# Side-chain swaps in a minibinder against lumazine synthase

Our target is bacterial 6,7-dimethyl-8-ribityllumazine synthase: MLKKHTEKIEIPRTVLDKARIAIVRAQFNGQLTESLEKHCLAALLEHGVKKDQILQFQVPGSLEIPIIAQNIAKAKKANIIIALGVVIKGDTYHFEIVANECARGCMDVALKYNVPIIFEVIPVYNLAQAKKRAGNNNQNKGREAALAALKMLNVMSNFARK

We start from this 90-residue minibinder: SLEDGLTKAQKAIYDELDDVLEQLYDAIDDMSTEESITKMLKGKLEDAKKKRGITDKTYNNQLQAFQNFLFGDVTEEELEKSLIKIIKKN

This is the structural model for those sequences.
């Protein structure tokens, strides 16, 4: 349907070879979050990350992402984490609480363990907004999350000790 | 491809409908409501209707297909199949 336009970036091979990427995906709104993950994985593989460098975790909802991210970081299973979720507004303010507390929890984990967390937990007010960002199209934020992860690995490499 | 089997004229119509969705996605932001999105969609489909001389029935079928996709659990592939069926039928 939509014409796919994809950004490509150049990442040093030495950075790519050292990548240990964990994806933590919320199962709530799973059709959309699965689409985010599919595009994220495709972008990582397109840029030369190998499947055995990627760990995939699933959690019930976005509020469960920070505790799993903390376990991944504490166990040193990854040097970067990608959080994927979709939170759609209901009749109450709960969706904003979910998104805000997930973001705050992920920030706390990232700073405590010095492991970047790419936050692609998408808060939207309706399904059409969600489909724009997480559907099978060239504006899918899963690809953007993968590219941000690779860019952050490159930035982090400047601080590595010999 | 799902586009296989379309005549040149049918392909042009399909490409115009694909452009409608792209223009909608370019315009949708955090302030866009279902009502404002529907209004934009109707406007773009009415422009296409006037250009092609499409019947009210075909217009309404196109509108319904887009709404089922945008606001329901219809996939991009299902939308594409629906639009192709509408194009081939009319």

The site combines the target's N-terminal Met1 and Leu2 with a lysine-containing helix and its flanking loops, roughly Asn126 to Gln139. The binder meets it with helices 1, 3 and 4 and nearby loops. Every structure here is computed, and every outcome is predicted from the modelled interface rather than measured.

We compare each variant with the parent, the best design so far.

## Ser32Thr and Glu80Asp

Ser32, in a binder loop, hydrogen-bonds through its backbone to target Asn126 and Gln129. Glu80, on helix 4, grazes target Met1.

Predicted binding is about the same, so the parent stays. Thr32 only brushes Asn126 and Asp80 has no lasting contact, but binder Met31 gains a backbone bond to Gln129, which may compensate.

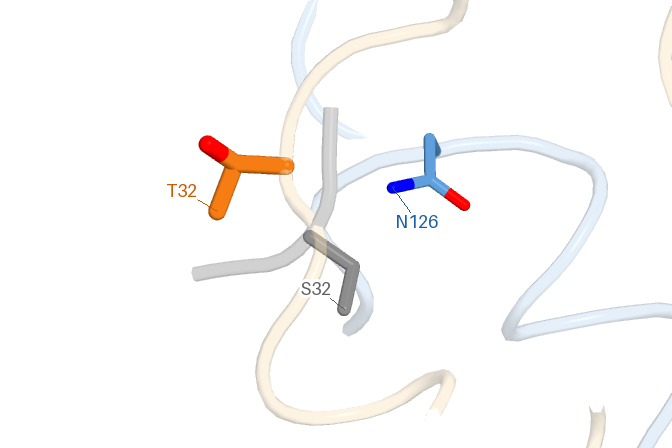
Ser32Thr beside target Asn126, with the old binder laid onto the new pose, the old side chain gray, the new one orange and target residues blue. Here and below, any dashes link polar atoms that lie close in one sampled model; some don't hold up in repeat predictions, and the text doesn't count them.

## Ser32Tyr and Asp73Glu

Now Ser32 trades places with a large ring, while loop residue Asp73, lightly touching target Gln31 and Lys131, grows longer.

Predicted affinity holds level, and we keep neither swap. Tyr32 rests on target Tyr125, Glu73's backbone bonds to Gln31, and binder Glu76 reaches Met1. Losing the backbone bonds at binder positions 32 and 70 may cancel those gains.

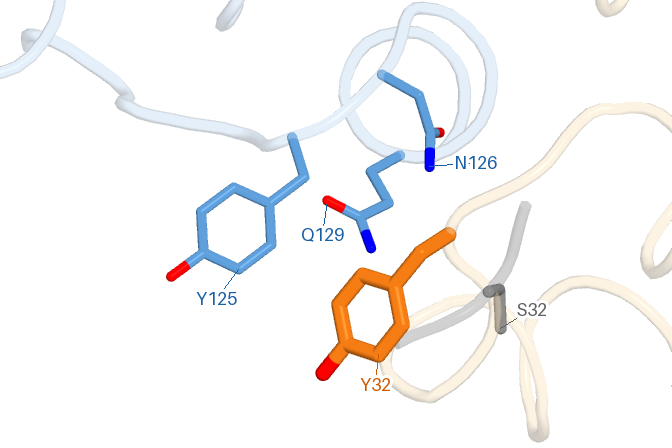
Ser32Tyr with target Tyr125, Asn126 and Gln129, the old binder laid onto the new pose.

## Tyr14Trp and Asp30Gly

On helix 1, Tyr14 lies against target Met1. Asp30 forms a salt bridge with target Arg133 and a backbone bond to Gln129.

The modelled interface improves, making this the new parent. Trp14 still meets Met1, while Gly30 lets go of the target and binder Leu70 loses its backbone bond to Ala128. The broader indole may cover methionine better, or glycine may relax the helix end; we cannot separate the two.

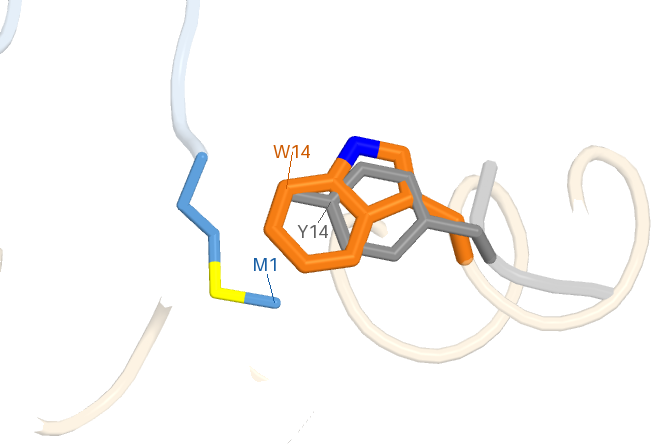
Tyr14Trp beside target Met1.

## Gln62Leu and Leu70Phe

Both swaps are on helix 3, where Gln62 has no regular target partner and Leu70 sits against target Ala128.

Predicted affinity decreases. Leu62 stays out of contact and Phe70 still meets Ala128, but binder Ile28 loses a backbone bond to target Gln129. Perhaps the bulkier ring nudges the surfaces apart.

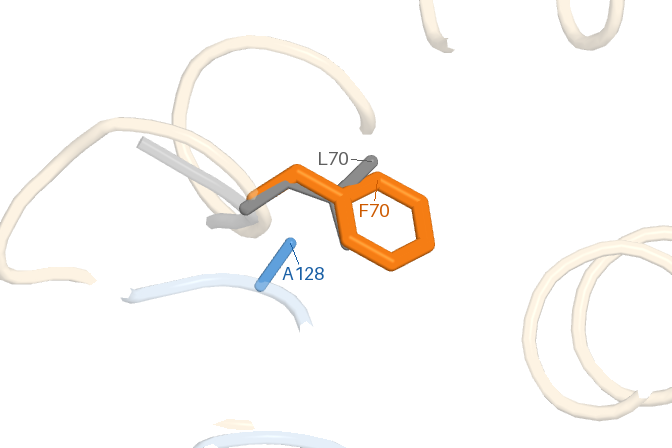
Leu70Phe beside target Ala128.

## Glu76Met and Glu80Ile

Two acids on helix 4 turn hydrophobic. In the parent, Glu76 touches target Asn136 and Glu80 touches target Met1, each hydrogen-bonding to its partner's backbone.

Predicted binding is far weaker, with no reliable placement of the binder. Neither new side chain can replace those hydrogen bonds, a plausible cause, though we cannot divide the blame.

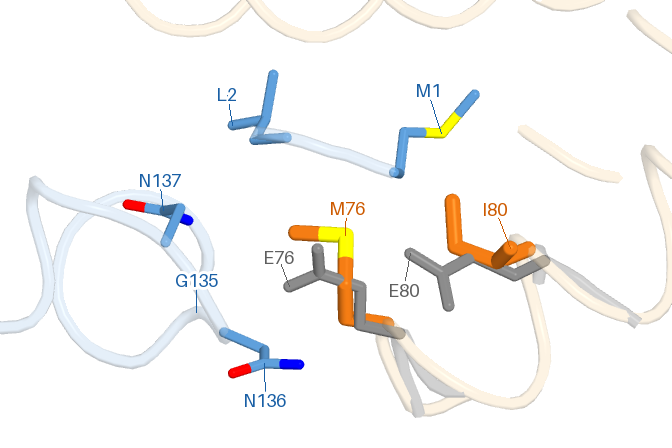
Glu76Met and Glu80Ile laid onto the parent's pose, near target Met1, Leu2 and Gly135 to Asn137.

## Tyr25Lys and Leu79Met

Tyr25, on helix 1, leans on target Lys132 and bonds to it through the backbone. Leu79, on helix 4, makes no sustained target contact.

The modelled interface deteriorates sharply, leaving the pose uncertain. An aromatic ring suits the hydrocarbon stem of a lysine, so replacing it with another positive charge probably costs packing and adds repulsion. Met79 could also contribute.

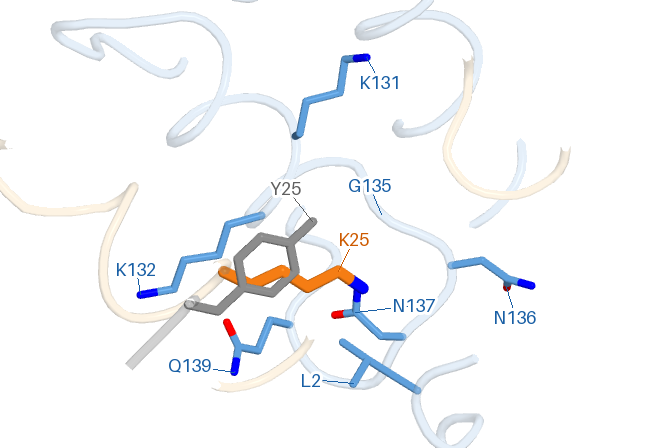
Tyr25Lys laid onto the parent's pose, with nearby target residues including Leu2, Lys131 and Lys132.

## Asp15Glu and Phe66Tyr

Asp15, on helix 1, has no steady partner on the target, and Phe66, on helix 3, just reaches target Met1.

Here predicted binding is weaker. Glu15 and Tyr66 behave much like their predecessors, but binder Asp18 stops pressing on target Leu2. The added hydroxyl may sit poorly near Met1, although the contacts offer no clear explanation.

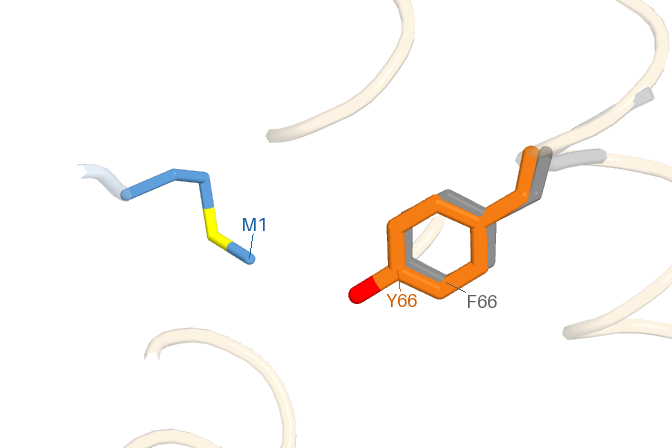
Phe66Tyr beside target Met1.

## Glu80Asp and Leu83Val

We shorten two helix 4 residues facing target Met1: Glu80, which touches it and bonds to its backbone, and Leu83, which skims it.

Predicted affinity is essentially unchanged, and the parent stands. Asp80 keeps its bond, and both Val83 and binder Phe66 settle against Met1. Those gains seem offset elsewhere, as Asp18 loses target Leu2 and Asp73 and Thr75 lose target Gln31.

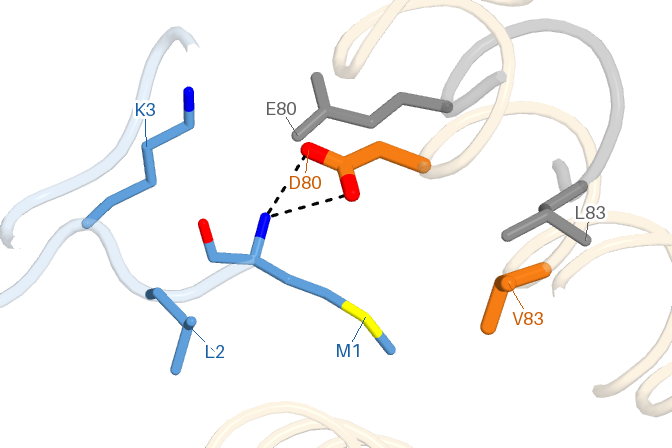
Glu80Asp and Leu83Val with target Met1, Leu2 and Lys3.

## Leu17Ile and Phe69Leu

Leu17, on helix 1, brushes target Met1. Phe69, on helix 3, lies along target Lys131 and makes a backbone bond to it.

The modelled interface deteriorates. Leu69 keeps the bond but not the packing, although binder Tyr25 now touches Lys131. Ile17 slips out of contact, and binder Asp18 loses both Met1 and Leu2. Either end of the site could account for the decline.

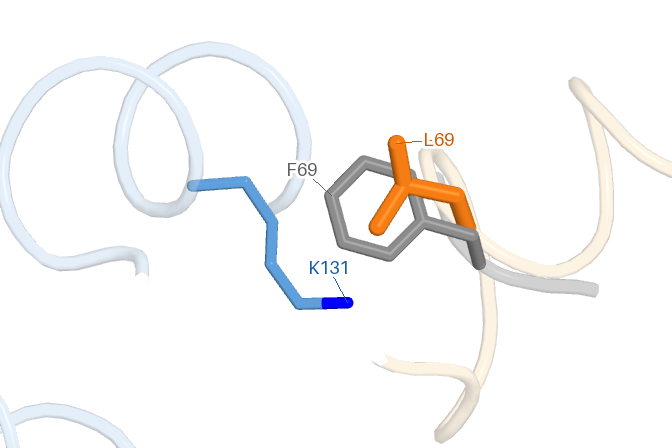
Phe69Leu beside target Lys131.

## Gly72Gln and Glu76Asp

Loop residue Gly72 bonds through its backbone to target Lys131. Glu76 touches target Asn136 and bonds to that residue's backbone.

Predicted affinity increases, and both swaps pass into the new parent. Gln72 preserves the backbone bond, while Asp76 holds Asn136 and also nestles against Gly135; binder Asp73 gives up a bond to target Gln31. The shorter acid may fit this target loop more snugly, though Gln72 could matter too.

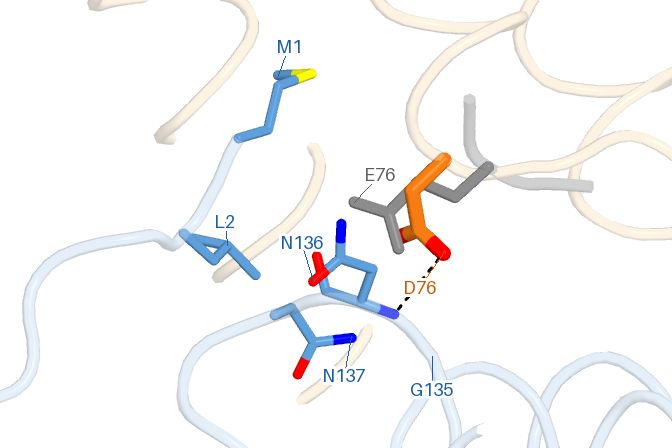
Glu76Asp with target Met1, Leu2 and Gly135 to Asn137.

## Phe71Tyr and Asp76Met

Phe71, on helix 3, makes glancing contact with target Leu127, while Asp76 holds the target loop at Gly135 and Asn136.

Predicted affinity decreases steeply. The binder shifts: Tyr71 meets target Asn126, and Ile28 and Asp29 bond to target Arg133, but Met76 finds no partner and Trp14 and Asp18 leave the target's N-terminus. Both variants carrying Met76 fare badly, suggesting that the acid helps fix the pose.

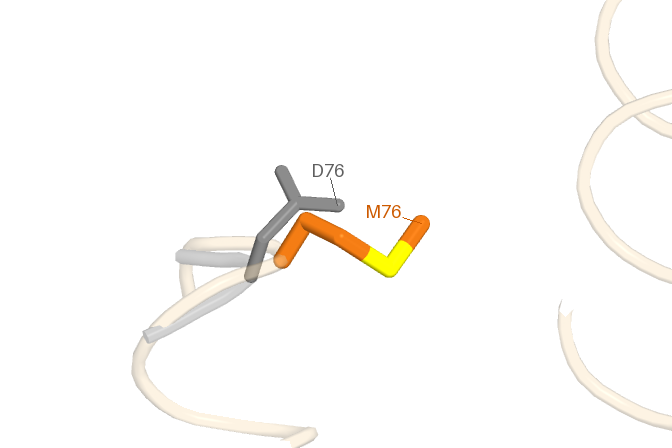
Asp76Met, the old binder laid onto the new pose, with no target residue close enough to draw.

## Tyr59Phe and Asp73Asn

Tyr59, on helix 3, has no persistent target contact, and Asp73 only grazes target Gln31.

The modelled interface deteriorates badly, and no dependable pose emerges. Such sparse contacts do not explain this. The hydroxyl might support the binder's fold, or the negative charge might complement nearby target Lys131.

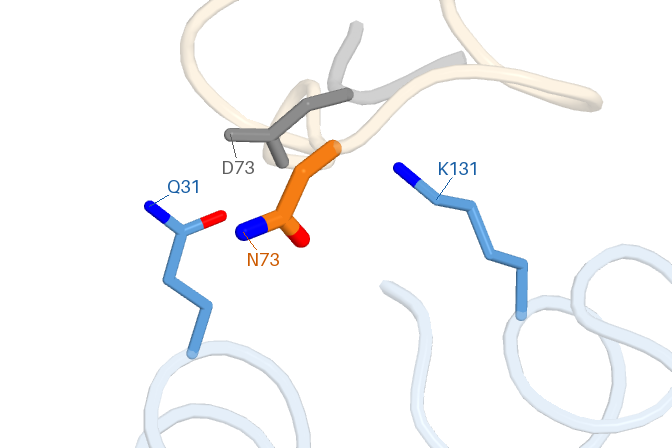
Asp73Asn near target Gln31 and Lys131.

## Tyr25Glu and Glu80Arg

Tyr25 now spans target Leu2 and Lys132. Glu80 touches target Met1, bonds to its backbone and forms a salt bridge with Lys3.

Predicted binding is much weaker, and the model cannot place the binder with confidence. Arg80 would bring a positive charge toward Lys3. Position 25 has now fared poorly with either charge, hinting that its ring matters, although each swap had a companion.

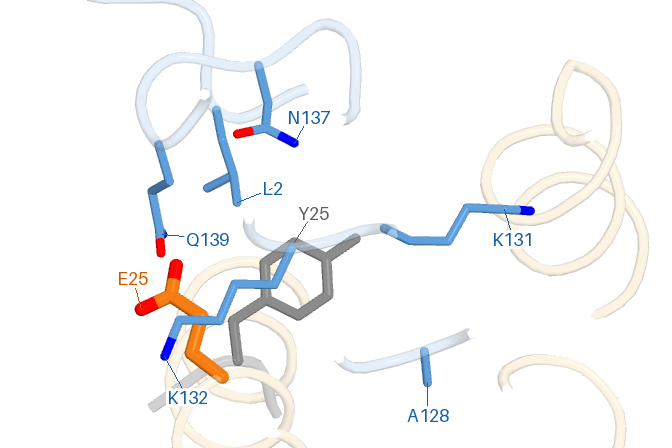
Tyr25Glu laid onto the parent's pose, with nearby target residues including Leu2, Lys131 and Lys132.

## Glu22Ser and Met40Lys

Glu22, on helix 1, presses against target Leu2. Met40, on helix 2, does not engage the target.

Predicted binding is stronger, and this becomes the parent. Ser22 only skims Leu2 and Lys40 remains out of contact, so no new interaction explains the gain. Removing a charge beside leucine may help, or Lys40 may benefit the binder's own structure.

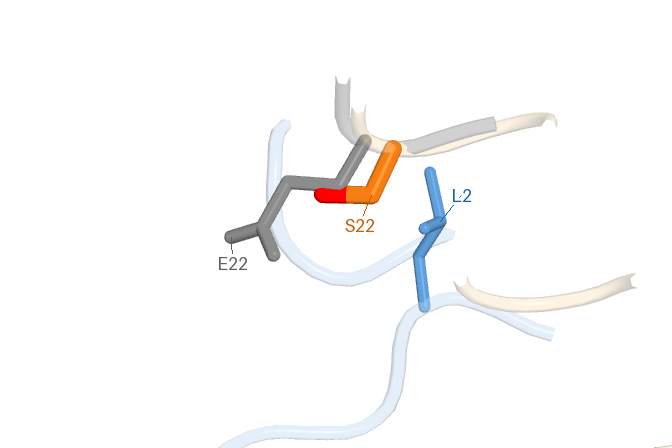
Glu22Ser beside target Leu2.

## Asp18Asn and Leu70Arg

Asp18, on helix 1, touches target Met1 and bonds to the backbone of Leu2. Leu70 rests on target Ala128, their backbones hydrogen-bonded in this parent.

Predicted affinity decreases greatly, with no trustworthy pose. Asparagine may accept the backbone bond less well, while arginine brings bulk and charge to a small nonpolar contact. Either could be responsible.

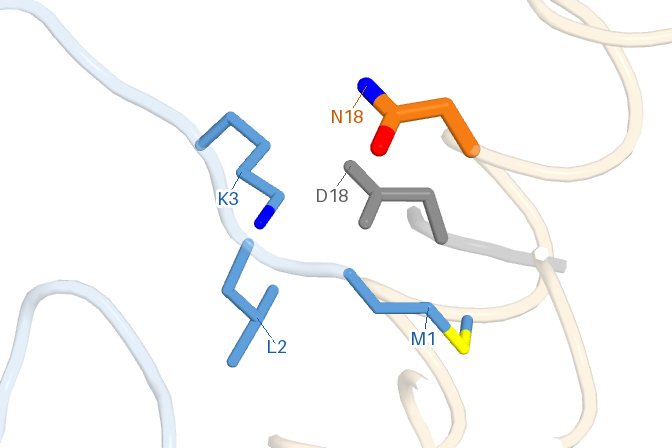
Asp18Asn laid onto the parent's pose, near target Met1, Leu2 and Lys3.

## What the predictions favor

The best design carries Tyr14Trp, Glu22Ser, Asp30Gly, Met40Lys, Gly72Gln and Glu76Asp. Its predicted binding is far stronger than at the start, and its modelled interface is confident.

Here is its sequence: SLEDGLTKAQKAIWDELDDVLSQLYDAIDGMSTEESITKKLKGKLEDAKKKRGITDKTYNNQLQAFQNFLFQDVTDEELEKSLIKIIKKN

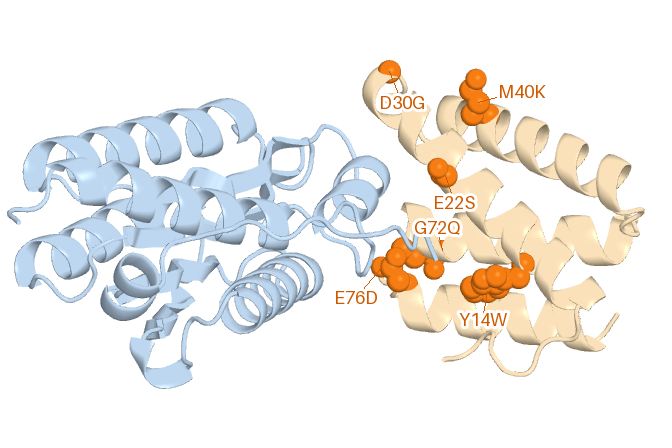
The final complex, target pale blue and binder pale orange, with side chains that differ from the start as orange spheres.

Because the swaps come in pairs, single-position lessons remain inferences. At the target's N-terminus, the predictions favor hydrophobic cover from binder Trp14, Leu21 and Leu83, with acids at 18 and 80 bonding to the exposed backbone. Either Glu or Asp appears to serve at 80.

Along the target helix, they favor aromatic rings at binder positions 25 and 69 against Lys132 and Lys131, and aliphatic Ile28 and Leu70 against Ala128. Binder Asp29 pairs with Lys132 and Arg133, while the backbone at 69, 72 and 74 holds Lys131. The target loop at Gly135 and Asn136 appears to suit a short acid at binder position 76.

The predictions discourage charge at binder position 25, larger residues at 70, and losing the acids at 18, 76 or 80. They also advise care with Tyr59 and Asp73, where a seemingly mild pair of swaps is enough to lose the modelled pose.